Design review of a minibinder against a DUF1488 family protein

The target is a DUF1488 family protein from Rhodoplanes serenus.

Target sequence: MTASLRFPNRSRYYDPTGRAVGFWAYDQAMEAAFFVAEGILRRLQPGMSTDEPSVLQAFDVHRDRIQAAAVKAYARGGSGAHALSDDDF

Starting binder sequence: SDAERAELAAFFRNMVFRRLEEFAERGGRVTEEIRERAERVIRVVEDPERFSEEELLEILDRAELLIAKAEREGYTVEEFVEEVEKLV

The two are predicted to dock like this:
């Protein structure tokens, strides 16, 4: 029932200002931007260190859960980048 | 598949055009030359004989990261299109 969002790519990046990992999905041909906060990633991956490689690794390990959460965040609506919340997991 | 390849090319086209539209909306000057350069790259990406589905996925990955970098670093439209041209 979340058939509109596609995750064809694996790209993601760390935003040190927001302390979050950014990534994209596609609603038909339109890209949608998402961020998952480092704090959320630490709750998914206890023991995650604070450096960028560790944060990105946590994202990669939990990608399926993060993508499912992104679908929920997208369904809440809004324009611009979608910030994931703990309730989306 | 041919349908999945076409979908990836459409993602690329829309990502690039949205950035040009955003430059124009912010009062930036998007010349005919700039539009033509971007369109040329897009037509290469859309050509079914130039790139496989896997190659397009790599190009799209690089485009996504380019857009994030351009937004973070405040690229001019010329700088953005120069980098888009390097994707192919």
């Amino acid at each position: 029932m979340t058939a509109s969002l596609r995750f064809p790519n694996r790209s993601r990046y760390y935003d040190p200002t927001g302390r979050a990992v950014g990534f994209w999905a596609y609603d038909q041909a339109m890209e949608a931007a998402f961020f998952v906060a480092e704090g959320i990633l630490r709750r998914l991956q206890p023991g995650m260190s604070t450096d960028e490689p560790s944060v990105l690794q946590a994202f990669d390990v939990h990608r399926d859960r993060i993508q499912a959460a992104a679908v929920k965040a997208y369904a809440r609506g809004g324009s611009g980048a979608h910030a994931l919340s703990d309730d989306d997991f | 598949s041919d349908a999945e390849r076409a979908e990836l090319a459409a993602f690329f086209r829309n990502m690039v055009f949205r950035r040009l539209e955003e430059f124009a909306e912010r009062g930036g000057r998007v010349t005919e030359e700039i539009r033509e350069r971007a369109e040329r790259v897009i037509r290469v990406v859309e050509d079914p004989e130039r790139f496989s589905e896997e190659e397009l996925l790599e190009i799209l990955d690089r485009a996504e990261l380019l857009i994030a970098k351009a937004e973070r670093e405040g690229y001019t439209v010329e700088e953005f299109v120069e980098e888009v041209e390097k994707l192919v």

All structures and binding outcomes described here come from computation rather than measurement.

1. The binder mutant Arg18Tyr/Asp61Asn is predicted to weaken binding, so the starting sequence remains the working design. Binder Arg18, on helix 1, forms a salt bridge with target Glu31 and hydrogen-bonds to its backbone, while Asp61, on helix 3, hydrogen-bonds to target Asn9 and the Ser11 backbone. Losing either charge could matter, but the mutant cannot be placed reliably on the target.

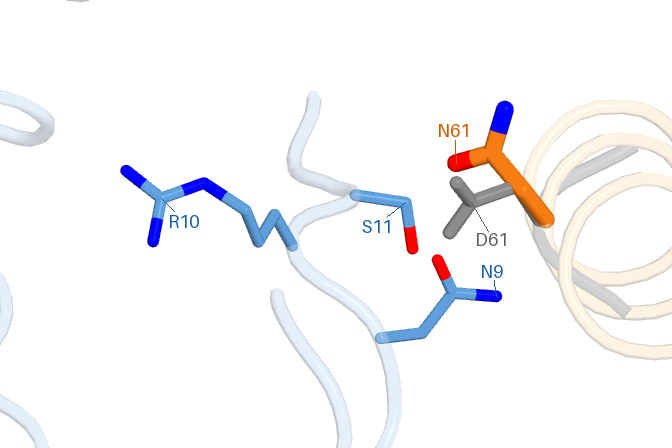
Asp61Asn near target Asn9, Arg10 and Ser11, with the old side chain gray, the new one orange and target residues blue. Dashes in these pictures mark polar contacts in a single prediction; some don't hold up in repeat predictions, and the text doesn't count them.

2. Glu64Phe is inferior by the score and is dropped. On helix 3, the glutamate hydrogen-bonds to target Asn9, Ser11 and Tyr26. A phenyl ring can make none of these bonds, though with no dependable model of the complex, what it does instead is unknown.

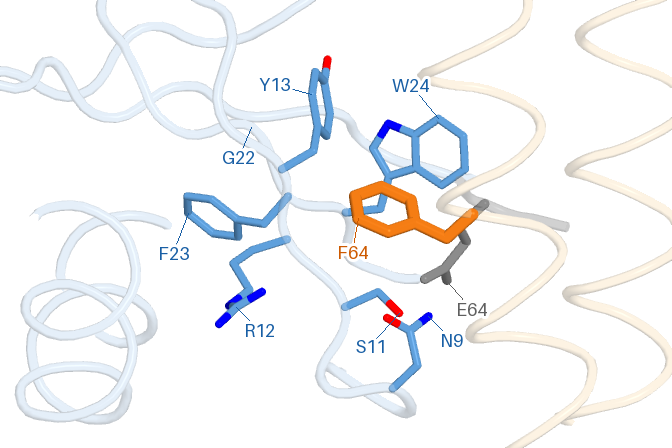
Glu64Phe with target residues including Asn9, Ser11, Tyr13 and Trp24.

3. With Phe11Val/Glu64Phe, predicted binding is improved, and this becomes the working design. The binder shifts, and its Phe64 lies against target Tyr13, Gly22, Phe23 and Trp24, a largely aromatic strand surface. On helix 1, Val11 keeps the old ring's contacts with target Tyr26 and Ala29, trading Pro8 and Gln28 for Glu31. Binder Glu7 and Leu8 now reach target Tyr26, while binder Arg19 loses its salt bridge. Since Glu64Phe alone is unfavorable, the smaller valine may permit a pose that suits the new ring.

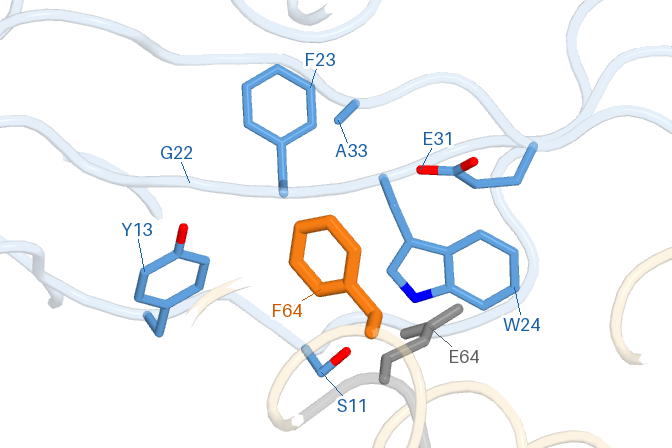
Glu64Phe in the double mutant, with target residues including Tyr13, Gly22, Phe23 and Trp24.

4. Predicted binding is reduced for Val11Tyr/Leu57Ala/Phe64Met, which is set aside. Binder Tyr11 reaches target Pro8 and the Gln28 backbone, and the pose moves again, taking binder Glu7 and Leu8 off target Tyr26. Binder Ala57 only grazes target Pro8, where leucine packed, and binder Met64 keeps only Trp24 of the target's aromatic patch. Renewed bulk at 11 and thinner packing on helix 3 are both plausible causes.

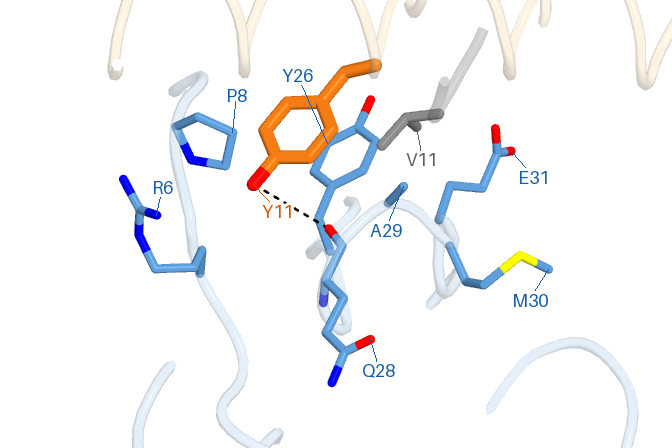
Val11Tyr with target residues including Pro8, Tyr26, Gln28 and Ala29.

5. Phe17Leu/Glu36Arg/Ala68Met is predicted to strengthen binding, and all three changes enter the working design. Binder Ala68, on helix 3, rests on target Tyr13, whereas the longer methionine reaches target Phe35, a suitable partner for a flexible nonpolar side chain. Binder positions 17 and 36 make no lasting target contact before or after. Met68 is thus the most visible explanation, but its effect is not isolated.

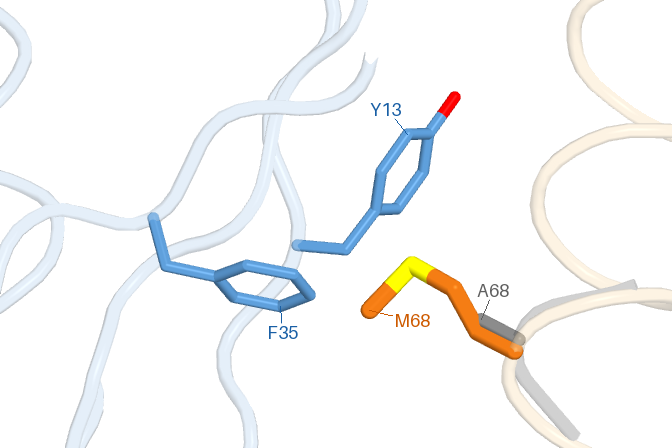
Ala68Met with target Tyr13 and Phe35.

6. Glu7Gly leaves predicted binding essentially unchanged and is not adopted. The helix 1 glutamate lies against target Tyr26 and Gln28, and glycine gives up both contacts. That packing therefore seems to contribute little.

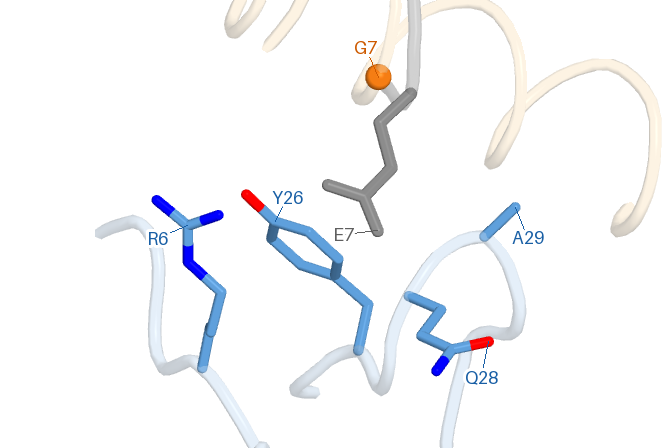
Glu7Gly near target Arg6, Tyr26, Gln28 and Ala29.

7. Met15Trp/Leu57Val is far inferior by the score and is discarded. Binder Met15 fits against target Trp24 and Glu31, but tryptophan only brushes Glu31. Binder Leu60 and Asp61 also lose their hold on target Trp24, while binder Val57 still meets target Pro8 and adds Asn9. The bulky indole may disturb the arrangement around Trp24, although the valine could share the blame.

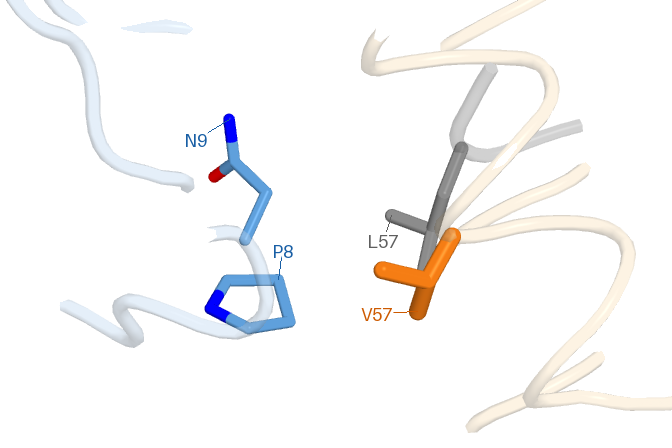
Leu57Val beside target Pro8 and Asn9.

8. Glu7Tyr/Arg72Lys is predicted to weaken binding greatly, and the working design stands. Binder Tyr7 makes only glancing contact with target Arg6 and Tyr26, in place of the glutamate's packing. On helix 3, Lys72 gains a salt bridge to target Asp15, which arginine hardly reaches. Given that glycine is tolerated at 7, these contacts do not explain so large a loss.

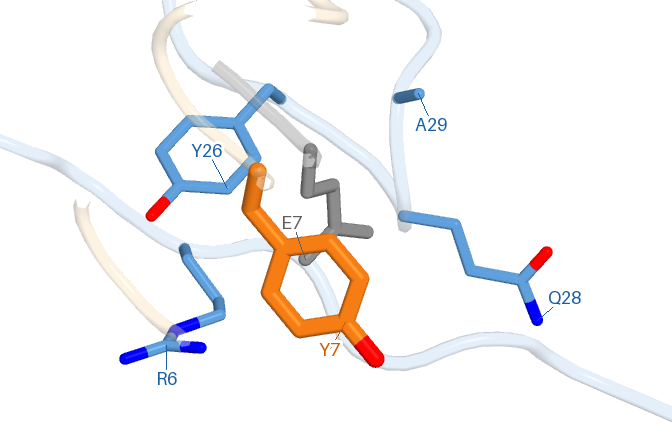
Glu7Tyr near target Arg6, Tyr26, Gln28 and Ala29.

9. With Phe64Ile, predicted binding is about the same, and phenylalanine stays. Isoleucine holds on to target Trp24 and adds Glu31, giving up Tyr13, Gly22, Phe23 and Ala33. In this design, a hydrophobic side chain against Trp24 appears sufficient, without the wider reach of a ring.

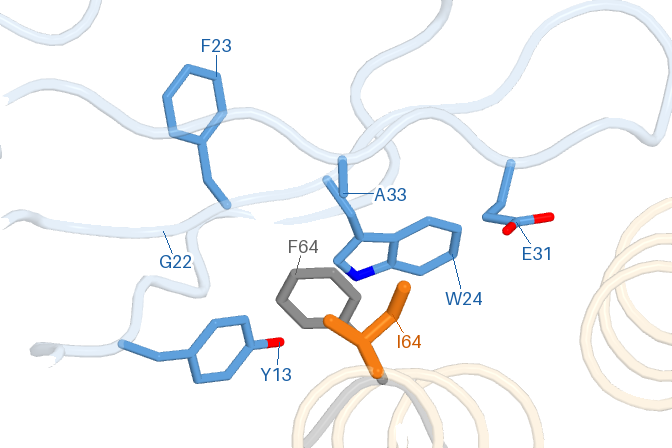
Phe64Ile with target residues including Tyr13, Trp24, Glu31 and Ala33.

10. Met15Asn sharply reduces predicted binding and is rejected. The mutant has no trustworthy bound pose. Asparagine is shorter and more polar than methionine, so it probably cannot replace the packing on target Trp24 and Glu31. As a single change, it shows that binder position 15 is sensitive in its own right.

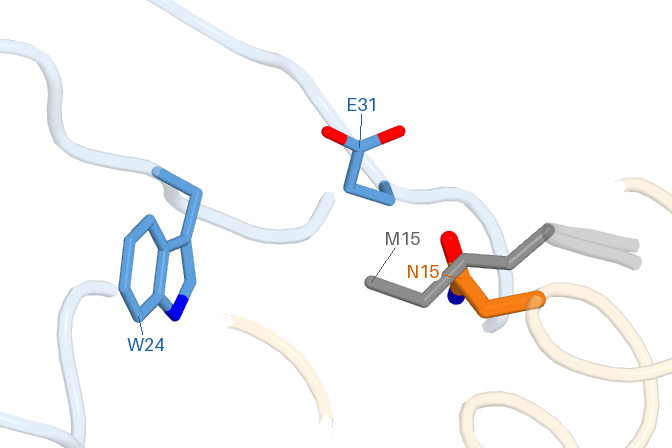
Met15Asn with target Trp24 and Glu31.

11. By the score, Asn14Lys is inferior, so asparagine is retained. From helix 1, Asn14 hydrogen-bonds to the backbone of target Ala29 and touches Met30. Lysine lies along both residues but loses the bond, suggesting that the short amide suits this exposed backbone better than a long, charged side chain does.

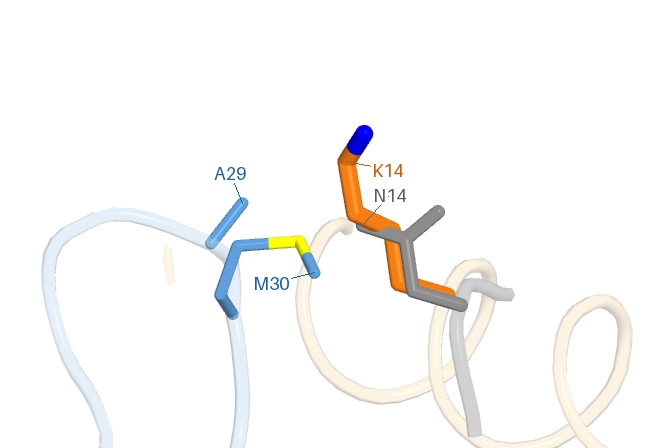
Asn14Lys beside target Ala29 and Met30.

12. For Leu60Val/Asp61Glu, predicted binding is greatly reduced, and neither change is kept. Binder residue 60 still packs against target Trp24, and residue 61 still hydrogen-bonds to target Asn9, Ser11 and Trp24. Farther along helix 3, however, Met68 loses target Phe35. Altered side-chain lengths may seat the helix differently, and valine is a poorer helix former, but the contacts hardly account for the size of the drop.

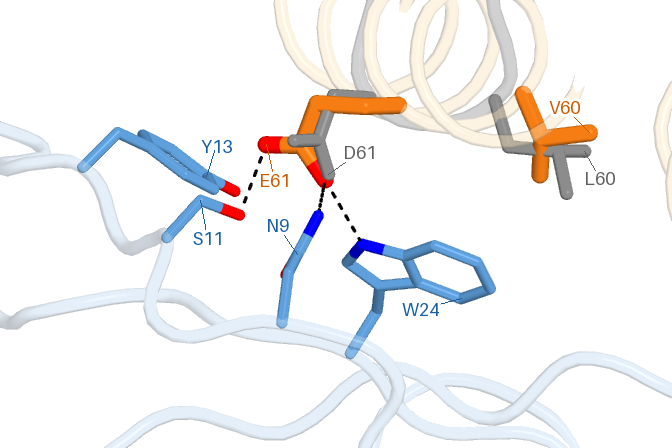
Leu60Val/Asp61Glu with target Asn9, Ser11, Tyr13 and Trp24.

13. Arg18Met/Leu57Glu/Asp61His is much inferior by the score and goes no further. No reliable complex emerges. The changes remove the charge that pairs with target Glu31, put a carboxylate where leucine covers target Pro8, and replace the aspartate bonded to target Asn9, Ser11 and Trp24. Any of these could contribute.

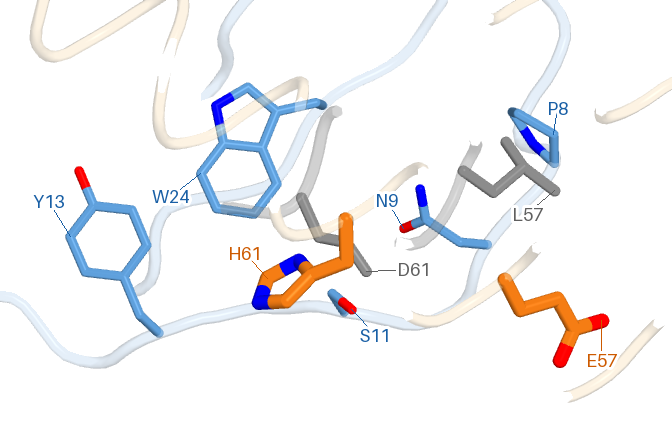
Leu57Glu/Asp61His with target Pro8, Asn9, Ser11, Tyr13 and Trp24.

14. The mutant Glu7Lys/Leu60Phe is predicted to weaken binding substantially and is dropped. Binder Lys7 still touches target Tyr26 but brings a positive charge close to target Arg6. Binder Phe60 remains on target Trp24, and binder Glu4 gains a hydrogen bond to target Tyr26. Repulsion at 7, a poorer fit of the larger residue at 60, or both may outweigh that gain.

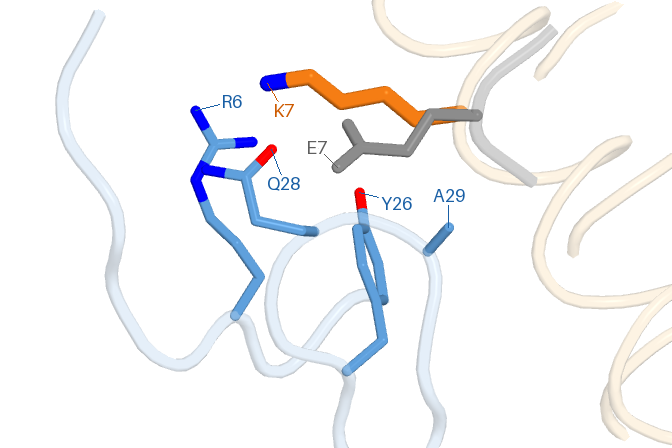
Glu7Lys near target Arg6, Tyr26, Gln28 and Ala29.

15. Predicted binding is strongly reduced by Glu4Gln/Asn14Glu/Leu57Phe, leaving the working design as it is. Binder Gln4 gains hydrogen bonds to target Arg6 and Tyr26, and binder Phe57 covers target Asn9 as well as Pro8. Binder Glu14, like lysine before it, loses the bond to the target Ala29 backbone. That shared loss is a plausible contributor, though the three changes cannot be separated.

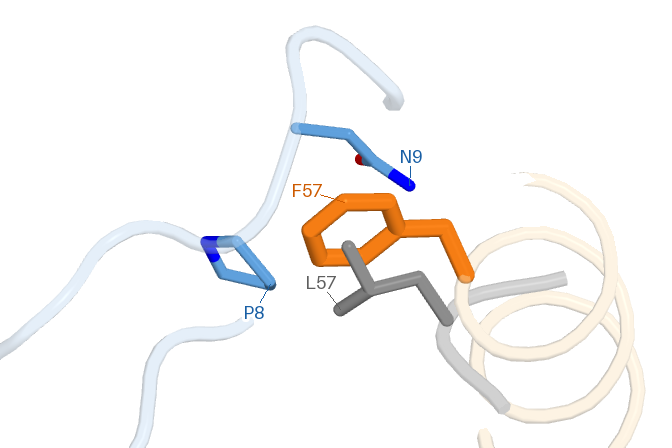
Leu57Phe beside target Pro8 and Asn9.

16. Leu57Glu alone is inferior by the score and is not carried forward. Leucine sits against the nonpolar ring of target Pro8, whereas glutamate scarcely reaches Pro8 or Asn9, so this loop seems to prefer a hydrophobic partner. The loss is smaller than in mutant 13, suggesting that the changes at binder 18 or 61 add harm there.

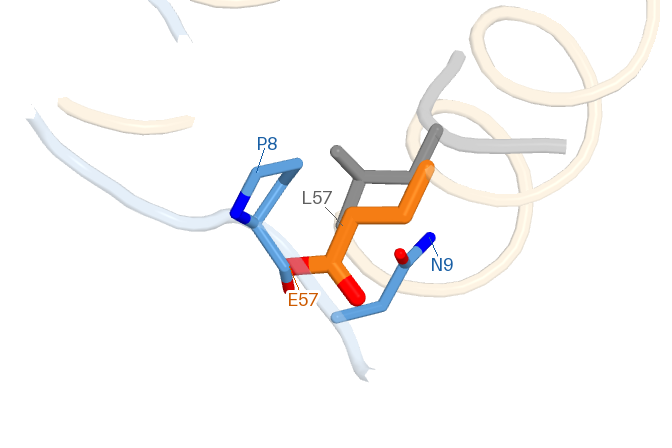
Leu57Glu beside target Pro8 and Asn9.

17. Ala10Asn/Val11Leu/Arg19Leu is predicted to weaken binding severely and is rejected. In the working design, binder Arg19 again forms a salt bridge with target Glu31, which leucine cannot supply. Binder Leu11 keeps target Tyr26 but moves from Ala29 to Met30 and Glu31, and binder Asn14 loses target Met30. Binder Asn10 gives up alanine's faint contact with target Ala29. The missing charge pair and the extra bulk at 11 are both candidate causes.

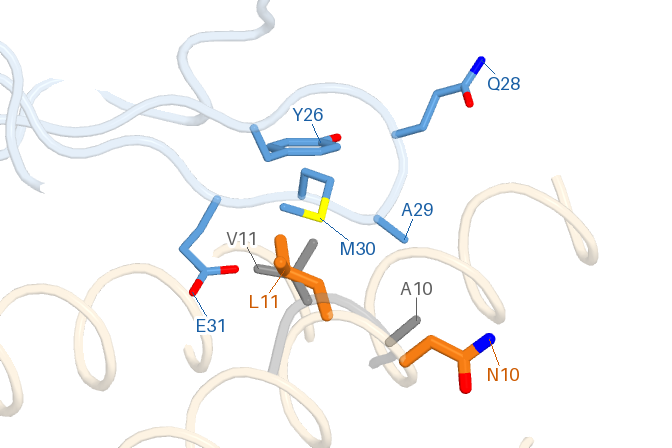
Ala10Asn/Val11Leu with target residues including Tyr26, Ala29, Met30 and Glu31.

18. Arg29Glu is superior by the score and joins the working design. The position lies in a binder loop, where neither side chain makes persistent contact with the target. The charge reversal might act through overall electrostatics or the binder's own fold, but direct contacts do not explain the gain.

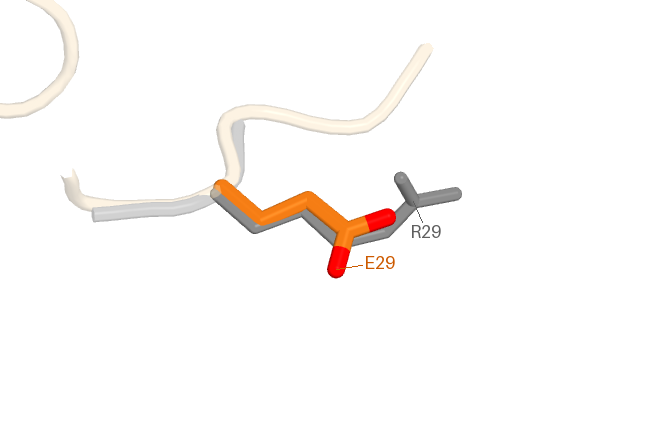
Arg29Glu, with no target residue near enough to be drawn.

The best design is mutant 18, which carries Phe11Val/Phe17Leu/Arg29Glu/Glu36Arg/Glu64Phe/Ala68Met. It is far superior to the starting binder by the score, and its interface is predicted with confidence.

Final binder sequence: SDAERAELAAVFRNMVLRRLEEFAERGGEVTEEIRRRAERVIRVVEDPERFSEEELLEILDRAFLLIMKAEREGYTVEEFVEEVEKLV

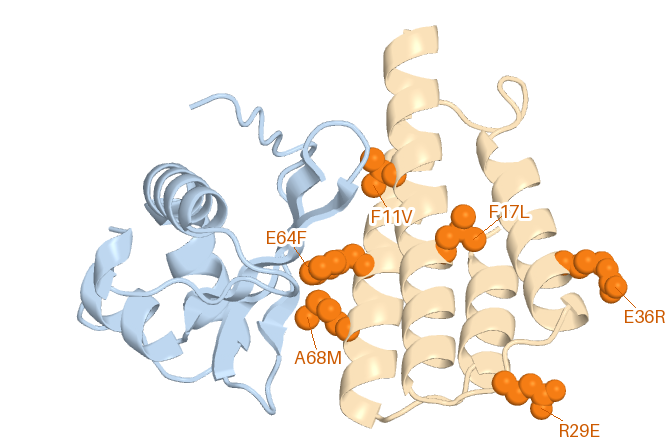
The whole final complex, with the target pale blue, the binder pale orange and side chains that differ from the start as orange spheres.

The predictions favor a binder that surrounds target Trp24 with nonpolar side chains from helices 1 and 3: methionine at 15, leucine at 60, and phenylalanine or isoleucine at 64. The ring at 64 is favored together with a small valine at binder 11, which joins binder Leu8 against target Tyr26. On the flanks, binder Leu57 covers target Pro8, and binder Met68, adopted as part of a triple change, reaches target Phe35.

Around this core, the favored polar contacts are binder Asn14 to the target Ala29 backbone, binder Arg18 and Arg19 to target Glu31, and binder Asp61 to target Asn9, Ser11, Tyr13 and Trp24. Evidence for binder positions 18, 19, 60 and 61 comes only from combined changes. The final model also pairs binder Glu7 with target Arg6 and binder Arg72 with target Asp15, although glycine at 7 is tolerated in an earlier design. Away from the interface, glutamate is preferred to arginine at binder 29.

The predictions argue most directly against a short polar residue at binder 15, lysine at 14, an acid at 57, and phenylalanine at both 11 and 64. Less directly, they discourage bulkier residues at 11 and 15, a positive charge near target Arg6, removal of the arginines facing target Glu31, and even conservative changes to the binder's Leu60 and Asp61 pair.